Substitutions in a minibinder against a LuxR family regulator

The target was a LuxR family transcriptional regulator from Bacteroidota, possibly a single domain of the full protein. The site was largely helical, with hydrophobic side chains lying among charged ones.

Target sequence: MSLNKSASRYMVAIADDHRLVAESLSHLINDIPGFEVILIGSNGKVLLDKLANSPTLPDIAILDINMPEMNGVATARQLSETYPNIRLLALSMNDDETSVIQMIRSGCRGYLLKDCTQSELQRAMTEILERGFYYSDFVTGKLIHTIHKEEKNPDQLVRLTEREMEFLKYAASEMTYKEIANSMKLSERTIDGYREALFEKLQVKSRVGLVLFAIRAGWVKADRT

The starting design, an 89-residue minibinder: SMTIKEKKEKYEYVLARILIAFVKGGVEETYELLDEFSELMKGRVSDSEINILKDIVIHVAEGGKNSRNLKYAFELLAAKLVEKIDEVD

Predicted starting complex, target first:
């Protein structure tokens, strides 16, 4: 359900204790047609102070859950209580199930990992503002896993076999599929099967998608001295 | 001779290598791969799109304060090039 707003531009607030991250997000969001960042807080307290003095309230606030002092959960709870018309999107460096659940229960209508793409960020903000919520594939998997965990033995969510994990790590390297097959001592037909299984499981359409997933998961690191 | 499927896989491989080389900080390798991709996709990817990516590589390598924003921009621009590969016939 979209906000009943006649303007073509949504106003955004950001709370993140890493200044360069907040600036990067602001830049990315301002480049998206229909969005404008109007407030940035270095933590939840700073953001709330700025909101109290602002002549214009944002339509959506993006909250880093790992902020020092007033963490994202506490910030989300207070924003939900004080400014119920501001939609909340959580941004986190980790995908811990407890953090995801706590943020949703605190009033966040979406949850993204901090290394999300601009397309994901635009989609998340748009869907929260127009449809009321957004859950990425990773967050959906964590929510389902949490539900199954409460039911006793919840280890059936987005699970890669040991061989699928090995293939993904090779796919995020300089190796061709033929070289991967040779390294794993498998046929190319079997490698095709792993590729298609991972495309389905990770909701990607190409090897580029597999590589981006691996980069976001921290499996590809800079070779800095 | 290559099938359409084989062409797309080759182009995706080069683009995947661009991302990997960039994240690993290989400036010269990333440049070479961008040139290779530009030649493979001649007529489908503009010089402007390639040059922006090259500029980002240099700025990230210089270690500026905007490196994370520029890394995001590189990844987003590179990801959009997959759409160009999907159009290969």
């Amino acid at each position: 359900m979209s906000l009943n707003k006649s303007a073509s531009r949504y106003m955004v607030a950001i709370a993140d204790d890493h200044r360069l991250v907040a600036e990067s997000l602001s830049h990315l969001i301002n480049d998206i047609p229909g969005f404008e960042v109007i407030l940035i807080g270095s933590n939840g307290k700073v953001l709330l102070d700025k909101l109290a003095n602002s002549p214009t309230l944002p339509d959506i606030a993006i909250l880093d859950i790992n902020m020092p002092e007033m963490n994202g959960v506490a910030t989300a709870r207070q924003l939900s209580e004080t400014y119920p018309n501001i939609r909340l999107l959580a941004l986190s460096m980790n995908d811990d199930e407890t953090s995801v659940i706590q943020m949703i229960r605190s009033g966040c209508r979406g949850y993204l990992l901090k290394d999300c793409t601009q397309s994901e960020l635009q989609r998340a903000m748009t869907e929260i503002l127009e449809r009321g919520f957004y859950y990425s594939d990773f967050v959906t998997g964590k929510l389902i896993h949490t539900i199954h965990k409460e039911e006793k033995n919840p280890d059936q969510l987005v699970r890669l076999t040991e061989r699928e994990m090995e293939f993904l790590k090779y796919a995020a390297s300089e190796m061709t599929y033929k070289e991967i097959a040779n390294s794993m001592k498998l046929s190319e037909r079997t490698i095709d099967g792993y590729r298609e299984a991972l495309f389905e499981k990770l909701q990607v359409k190409s090897r580029v998608g597999l590589v981006l997933f691996a980069i976001r998961a921290g499996w590809v690191k800079a070779d800095r001295t | 001779s290559m099938t359409i499927k084989e062409k797309k896989e080759k182009y995706e491989y080069v683009l995947a290598r661009i991302l990997i080389a960039f994240v690993k900080g290989g400036v010269e390798e990333t440049y070479e791969l961008l040139d290779e991709f530009s030649e493979l996709m001649k007529g489908r990817v503009s010089d402007s799109e390639i040059n922006i990516l090259k500029d980002i590589v240099i700025h990230v390598a210089e270690g500026g304060k905007n490196s994370r924003n520029l890394k995001y921009a590189f990844e987003l621009l590179a990801a959009k090039l997959v759409e160009k590969i999907d159009e290969v016939d």

All structures and binding effects described here were computed, and none was measured.

At the start, binder helix 1 supplied most contacts. Its Leu15, Leu19, Ile20 and Val23 covered a patch including target Val208, Val211 and Ile215, while its Tyr13 and Lys24 met target Glu174. Each mutant of the binder was made from the running best, initially the starting design, and compared with it.

The first mutant was p.Val23Met/p.Asn66Leu. Binder Val23 had rested against target Ile215 and Val220, while the binder's loop residue Asn66 had no lasting contact. Computed binding went down, and the pair was dropped. Methionine kept only target Ile215, and leucine found no partner. The compact valine may have fitted better, although neither substitution was tested alone.

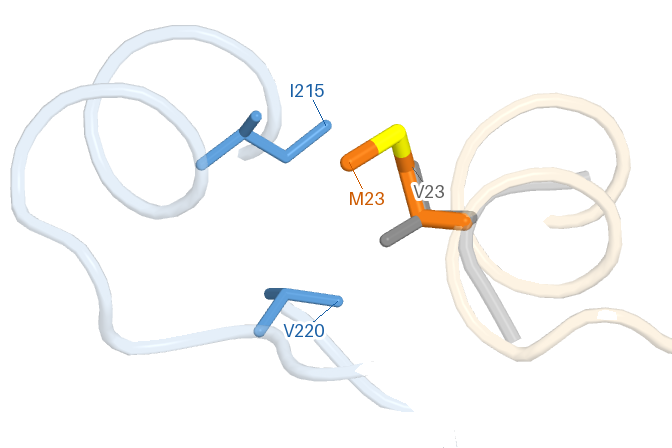
Substitution p.Val23Met, with the old side chain (gray) overlaid on the new (orange) beside target Ile215 and Val220 (blue). Here and below, any dashes link polar atoms that lie close in one sampled model; the text counts only contacts that most of the models share.

Mutant p.Ser48Gly/p.His59Tyr changed two residues in binder helix 3, neither in regular contact with the target. Computed binding went up, and this became the running best. Glycine remained uninvolved, but tyrosine lay against target Phe133. Packing between aromatic rings was a plausible reason, though a contribution from glycine could not be excluded.

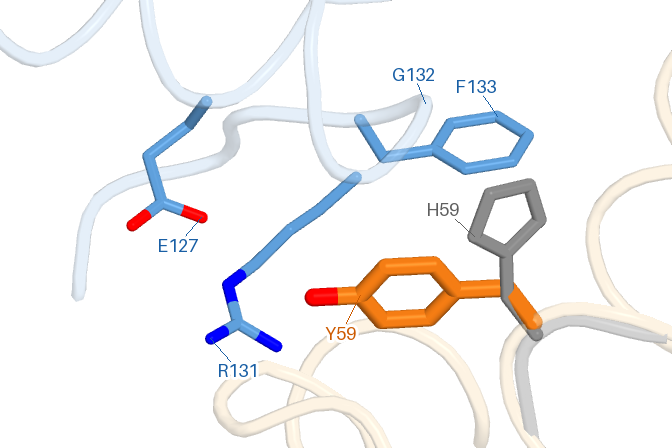
Overlay of p.His59Tyr near target Arg131 and Phe133.

In p.Glu9Trp/p.Lys24Asn, both substitutions fell in helix 1. Binder Glu9 had grazed target Arg195. Binder Lys24 had formed a salt bridge with target Glu174, touched target Val220 and Asp223, and shared a backbone hydrogen bond with the latter. Computed binding fell sharply. The mutant could not be placed reliably, so the lost positive charge and the bulky tryptophan both remained possible causes.

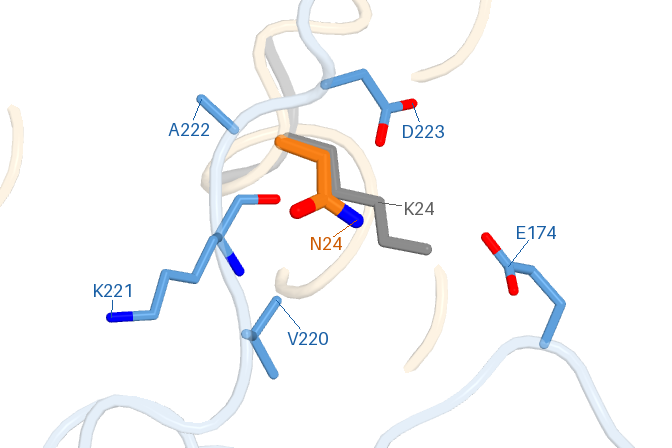
Substitution p.Lys24Asn on the earlier pose, near target Glu174 and Asp223.

Mutant p.Glu49Tyr replaced a helix 3 glutamate that had no stable partner on the target. It was expected to hurt binding greatly. The binder shifted position, yet the tyrosine made no lasting contact either, and the contacts did not explain the loss.

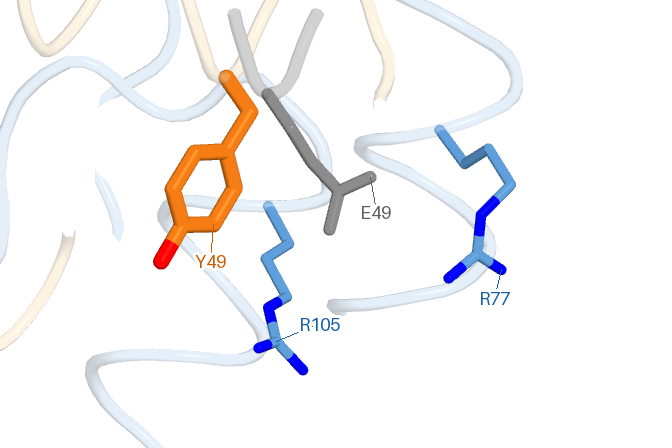
Substitution p.Glu49Tyr with target Arg77 and Arg105.

Next, p.Tyr72Phe removed the hydroxyl from a helix 4 tyrosine that lay against target Ile144 and Arg216 in the running best. Computed binding went down. Phenylalanine only brushed target Ile144 and Ile147, and binder Leu19 lost contact with target Val211. The hydroxyl may have helped seat the ring on this partly polar surface.

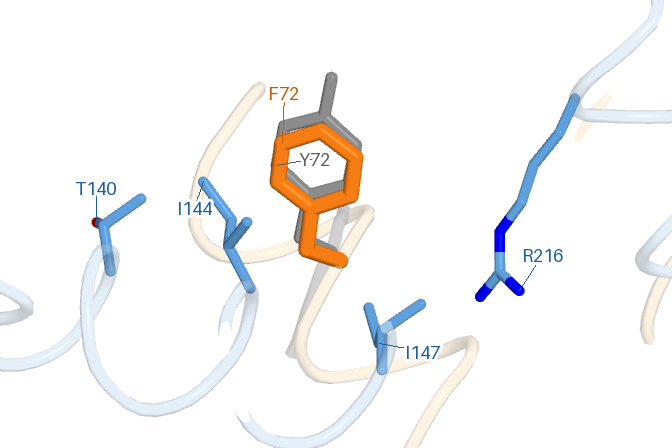
Substitution p.Tyr72Phe beside target Ile144, Ile147 and Arg216.

Mutant p.Glu9Lys reversed the charge of the helix 1 glutamate that lightly touched target Arg195. The change was expected to hurt. Lysine brought its positive charge close to that arginine, and the likely repulsion apparently outweighed a new contact between binder Tyr72 and target Ile147.

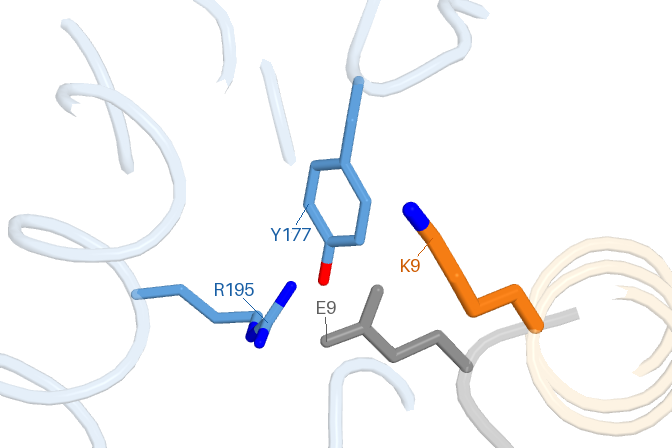
Substitution p.Glu9Lys near target Tyr177 and Arg195.

Mutant p.Lys24His/p.Leu76Lys altered the lysine paired with target Glu174 and a helix 4 leucine nestled among target Ile101, Leu143 and Ile147. Computed binding dropped steeply, and no dependable model of the complex emerged. Either substitution could have been responsible: histidine is shorter than lysine and mostly neutral, while burying a lysine among hydrophobic side chains is costly.

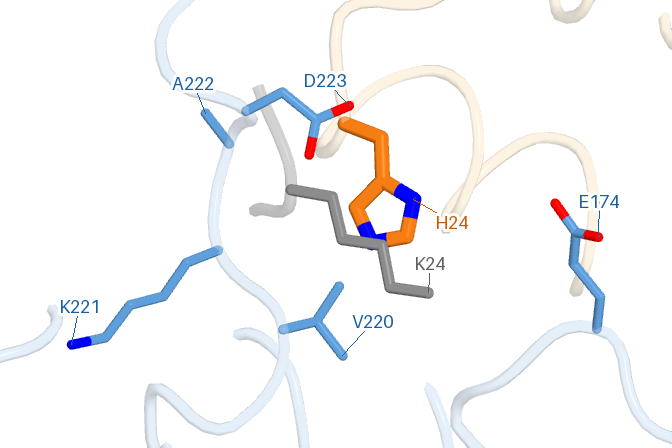
Substitution p.Lys24His with target Glu174, Val220 and Asp223.

With p.Asn69Tyr, an aromatic ring replaced a helix 4 asparagine that had touched target Thr140. Computed binding went down by a wide margin. The binder's placement was too uncertain to reveal new contacts, but the ring may have been too large for the space.

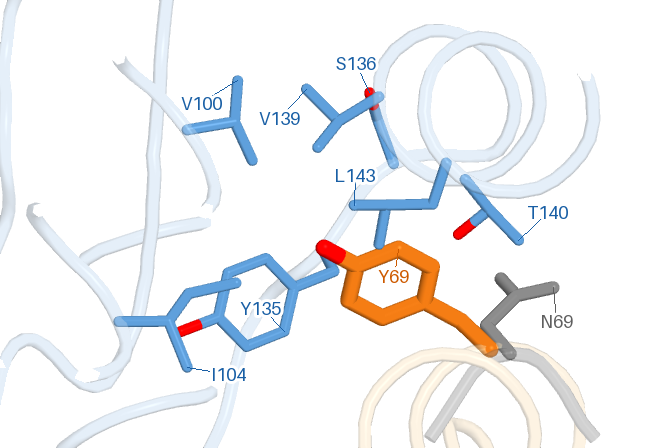
Substitution p.Asn69Tyr on the earlier pose, near target Tyr135, Thr140 and Leu143.

Mutant p.Asn69Val/p.Ala79Glu changed the same asparagine and a helix 4 alanine that had skimmed target Val208 and Leu212. Computed binding rose greatly, and both substitutions entered the running best. The binder shifted, with valine meeting target Tyr135, Thr140 and Leu143, and glutamate lying on target Leu212 while forming a salt bridge with target Arg216. Binder Asn66, Tyr72 and Leu76 also gained contacts with target Tyr135, Ile147 and Ile104, respectively. A small hydrophobic residue probably fitted where tyrosine had not, and the acid complemented a positive neighbor, but their contributions could not be separated.

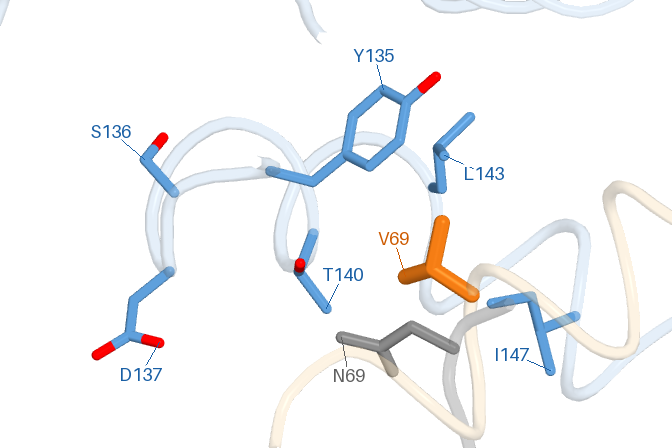
Substitution p.Asn69Val beside target Tyr135, Thr140 and Leu143.

Farther along helix 4, p.Lys84Tyr replaced a lysine that had formed a salt bridge with target Glu81. Computed binding was essentially unchanged, so the lysine stayed. Tyrosine leaned on target Arg77, and binder Leu70 reached target Tyr135. The added packing may have roughly repaid the lost charge pair.

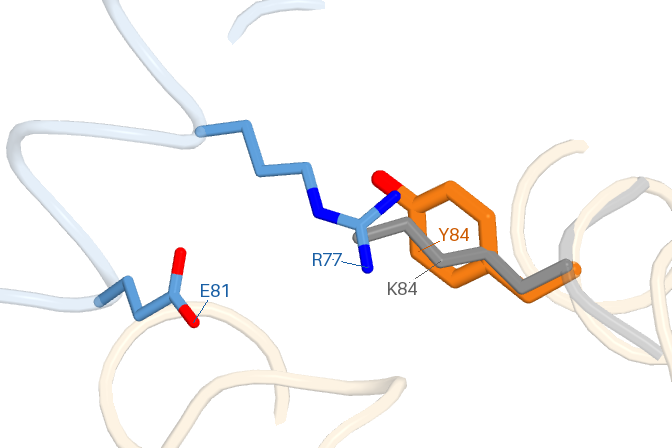
Substitution p.Lys84Tyr with target Arg77 and Glu81.

Mutant p.Asp55Ile/p.Asn66Val made two polar residues hydrophobic. Binder Asp55, in helix 3, had paired with target Arg109 and touched target Phe133, while binder Asn66 had hydrogen-bonded to the backbone of target Tyr135. The pair was expected to hurt severely, and the modelled complex was unreliable. Neither new side chain could supply those polar interactions, a likely cost that could not be pinned on one position.

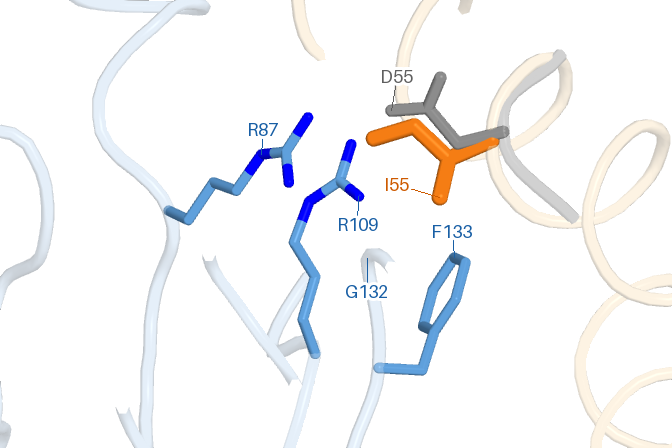
Substitution p.Asp55Ile on the earlier pose, near target Arg87, Arg109 and Phe133.

Mutant p.Leu76Val/p.Glu79Ile returned to helix 4. Binder Leu76 had touched target Ile101 and Ile104, with a backbone hydrogen bond to target Arg105, and binder Glu79 had met target Leu212 and Arg216. Computed binding went far down. Valine contacted target Ile101, Leu143, Thr146 and Ile147, while isoleucine contacted target Glu150 and Leu212. The salt bridge at binder position 79 vanished, and binder Asn66 let go of target Tyr135. These losses apparently outweighed new salt bridges elsewhere, though neither substitution could be blamed alone.

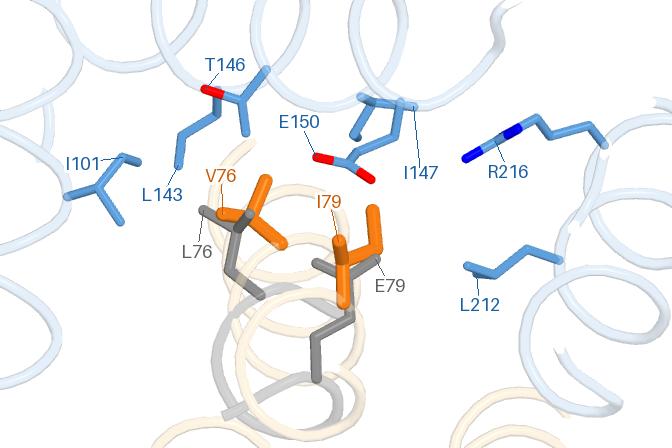
Substitutions p.Leu76Val/p.Glu79Ile among target Ile101, Leu143, Leu212 and Arg216.

In p.Leu15Pro/p.Lys65Glu, the old helix 1 leucine had rested on target Val208, and the old loop lysine had sat near the similarly charged target Arg123. A large fall in computed binding followed. Proline still touched target Val208 and glutamate grazed target Arg123 and Arg131, but binder Leu76 lost target Ile104. Proline lacks the backbone hydrogen that a helix normally uses for bonding, so strain may have overwhelmed any relief of charge repulsion.

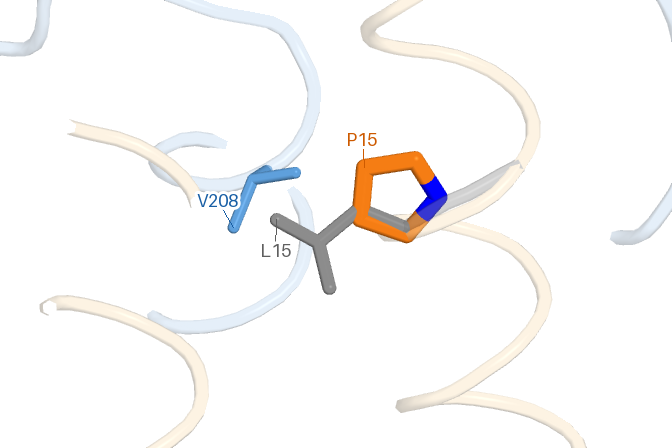
Substitution p.Leu15Pro beside target Val208.

Mutant p.Leu19Gln/p.Ile20Glu changed neighbors in helix 1. Binder Leu19 had covered target Val211 and Leu212, and binder Ile20 had covered target Ala172, Ser173 and Val211. Computed binding decreased drastically, with no trustworthy placement of the binder. The polar and charged replacements probably suited this mainly hydrophobic patch poorly, since they would shed water with little compensation.

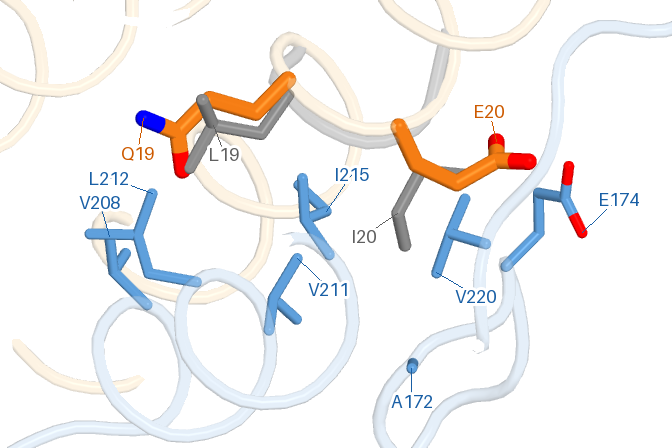
Substitutions p.Leu19Gln/p.Ile20Glu on the earlier pose, near target Ala172, Val211 and Leu212.

Mutant p.Tyr72Met/p.Leu77Pro replaced helix 4 residues that had touched target Ile147 and Arg105, respectively. It was expected to hurt greatly. The binder moved, neither new residue held a contact, and packing against target Ile104, Arg109 and Tyr135 was lost at other positions. Proline may have distorted the helix, although removal of the aromatic ring could also have mattered.

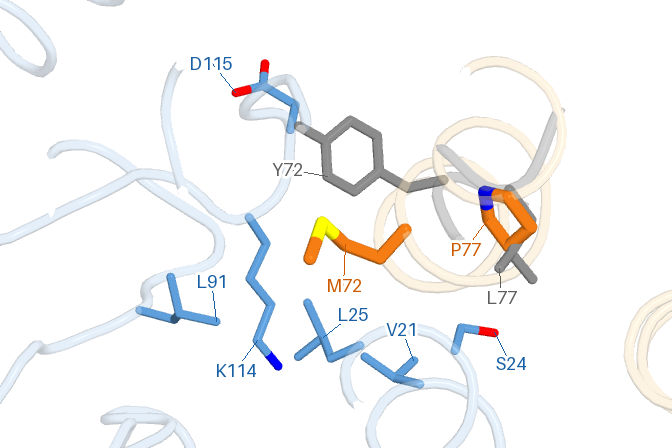
Overlay of p.Tyr72Met/p.Leu77Pro in the new pose, with target Val21, Leu25 and Lys114.

Mutant p.Glu62Asp shortened a helix 3 acid that had no persistent target contact. Computed binding went down. Aspartate also lacked a partner, while binder Leu70 and Tyr72 gained contacts with target Tyr135 and Glu150, respectively. These changes offered no clear explanation.

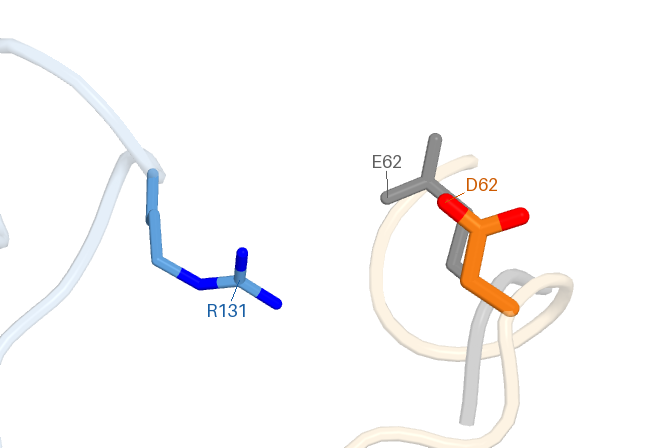
Substitution p.Glu62Asp with target Arg131.

Mutant p.Lys80Glu reversed the charge of a helix 4 lysine that had lain against target Arg105 and close to target Arg77. This was expected to help, and it joined the running best. Glutamate formed salt bridges with both arginines, although target Arg105 lost its bridge to binder Glu83 and its hydrogen bond to the backbone of binder Leu76. Turning repulsion into attraction was the likely benefit.

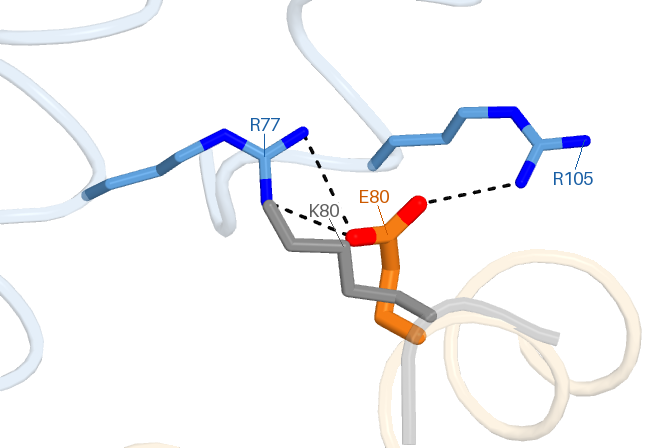
Substitution p.Lys80Glu beside target Arg77 and Arg105.

Mutant p.Lys5Ala/p.Tyr13Glu altered helix 1. Binder Lys5 had sat near target Arg195, while binder Tyr13 had touched target Glu174, Thr176 and Arg207 and hydrogen-bonded to that glutamate's backbone. Computed binding declined. Alanine had no stable contact, the new glutamate only brushed target Glu174 and Thr176, and binder Lys24 lost its salt bridge. Trading the ring for an acid beside another acid may have cost more than removing the lysine's repulsion saved.

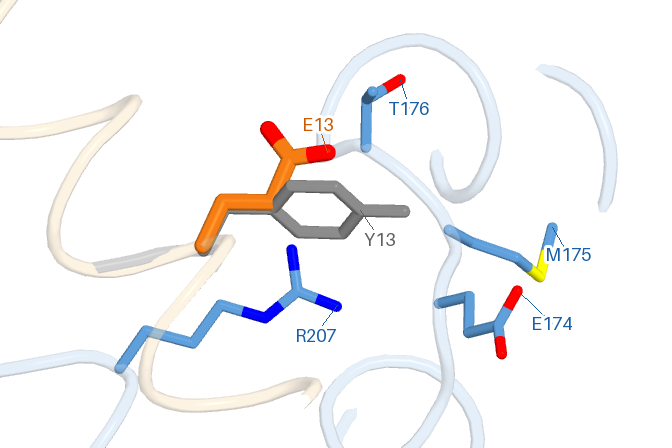
Substitution p.Tyr13Glu near target Glu174, Thr176 and Arg207.

The best design overall carried p.Ser48Gly/p.His59Tyr/p.Asn69Val/p.Ala79Glu/p.Lys80Glu. Its computed binding was far above that of the start, and its interface was predicted with confidence.

Its sequence: SMTIKEKKEKYEYVLARILIAFVKGGVEETYELLDEFSELMKGRVSDGEINILKDIVIYVAEGGKNSRVLKYAFELLAEELVEKIDEVD

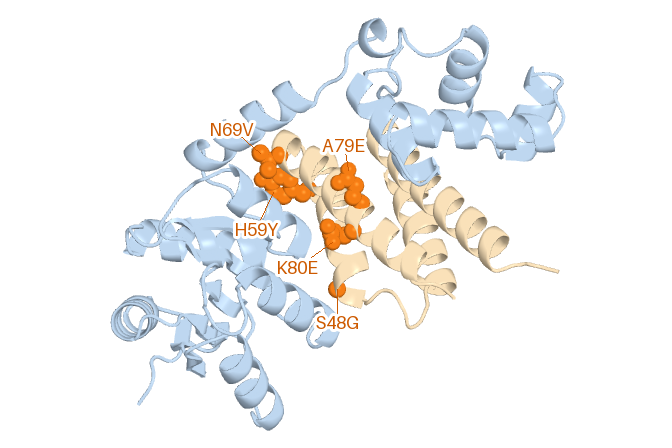
The whole final complex, with the target pale blue, the binder pale orange and side chains that differ from the start as orange spheres.

The predictions favored a binder with hydrophobic contacts bordered by complementary charges. On binder helix 1, that meant Leu15, Leu19, Ile20 and Val23 over the patch around target Val208, Val211 and Ile215, with binder Tyr13 and Lys24 engaging target Glu174. On binder helix 4, it meant a compact Val69, a Tyr72 with its hydroxyl, and Leu76 against target Ile101 and Ile104. Between these helices, binder Tyr59 met target Phe133, and binder Asn66 bonded to the backbone of target Tyr135.

They also favored acids facing the target's arginines: binder Asp55 at target Arg87 and Arg109, binder Glu79 at target Arg105 and Arg216, and binder Glu80 at target Arg77 and Arg105. Of these acids, only the last was tested alone, and preferences drawn from paired substitutions remained less certain. The predictions argued against proline in the contacting helices, charged side chains on the hydrophobic patches, a bulky ring at binder position 69 and a positive charge at binder position 9. Even binder Glu49 and Glu62, which had no lasting target contact, were best left unchanged among the mutants tried.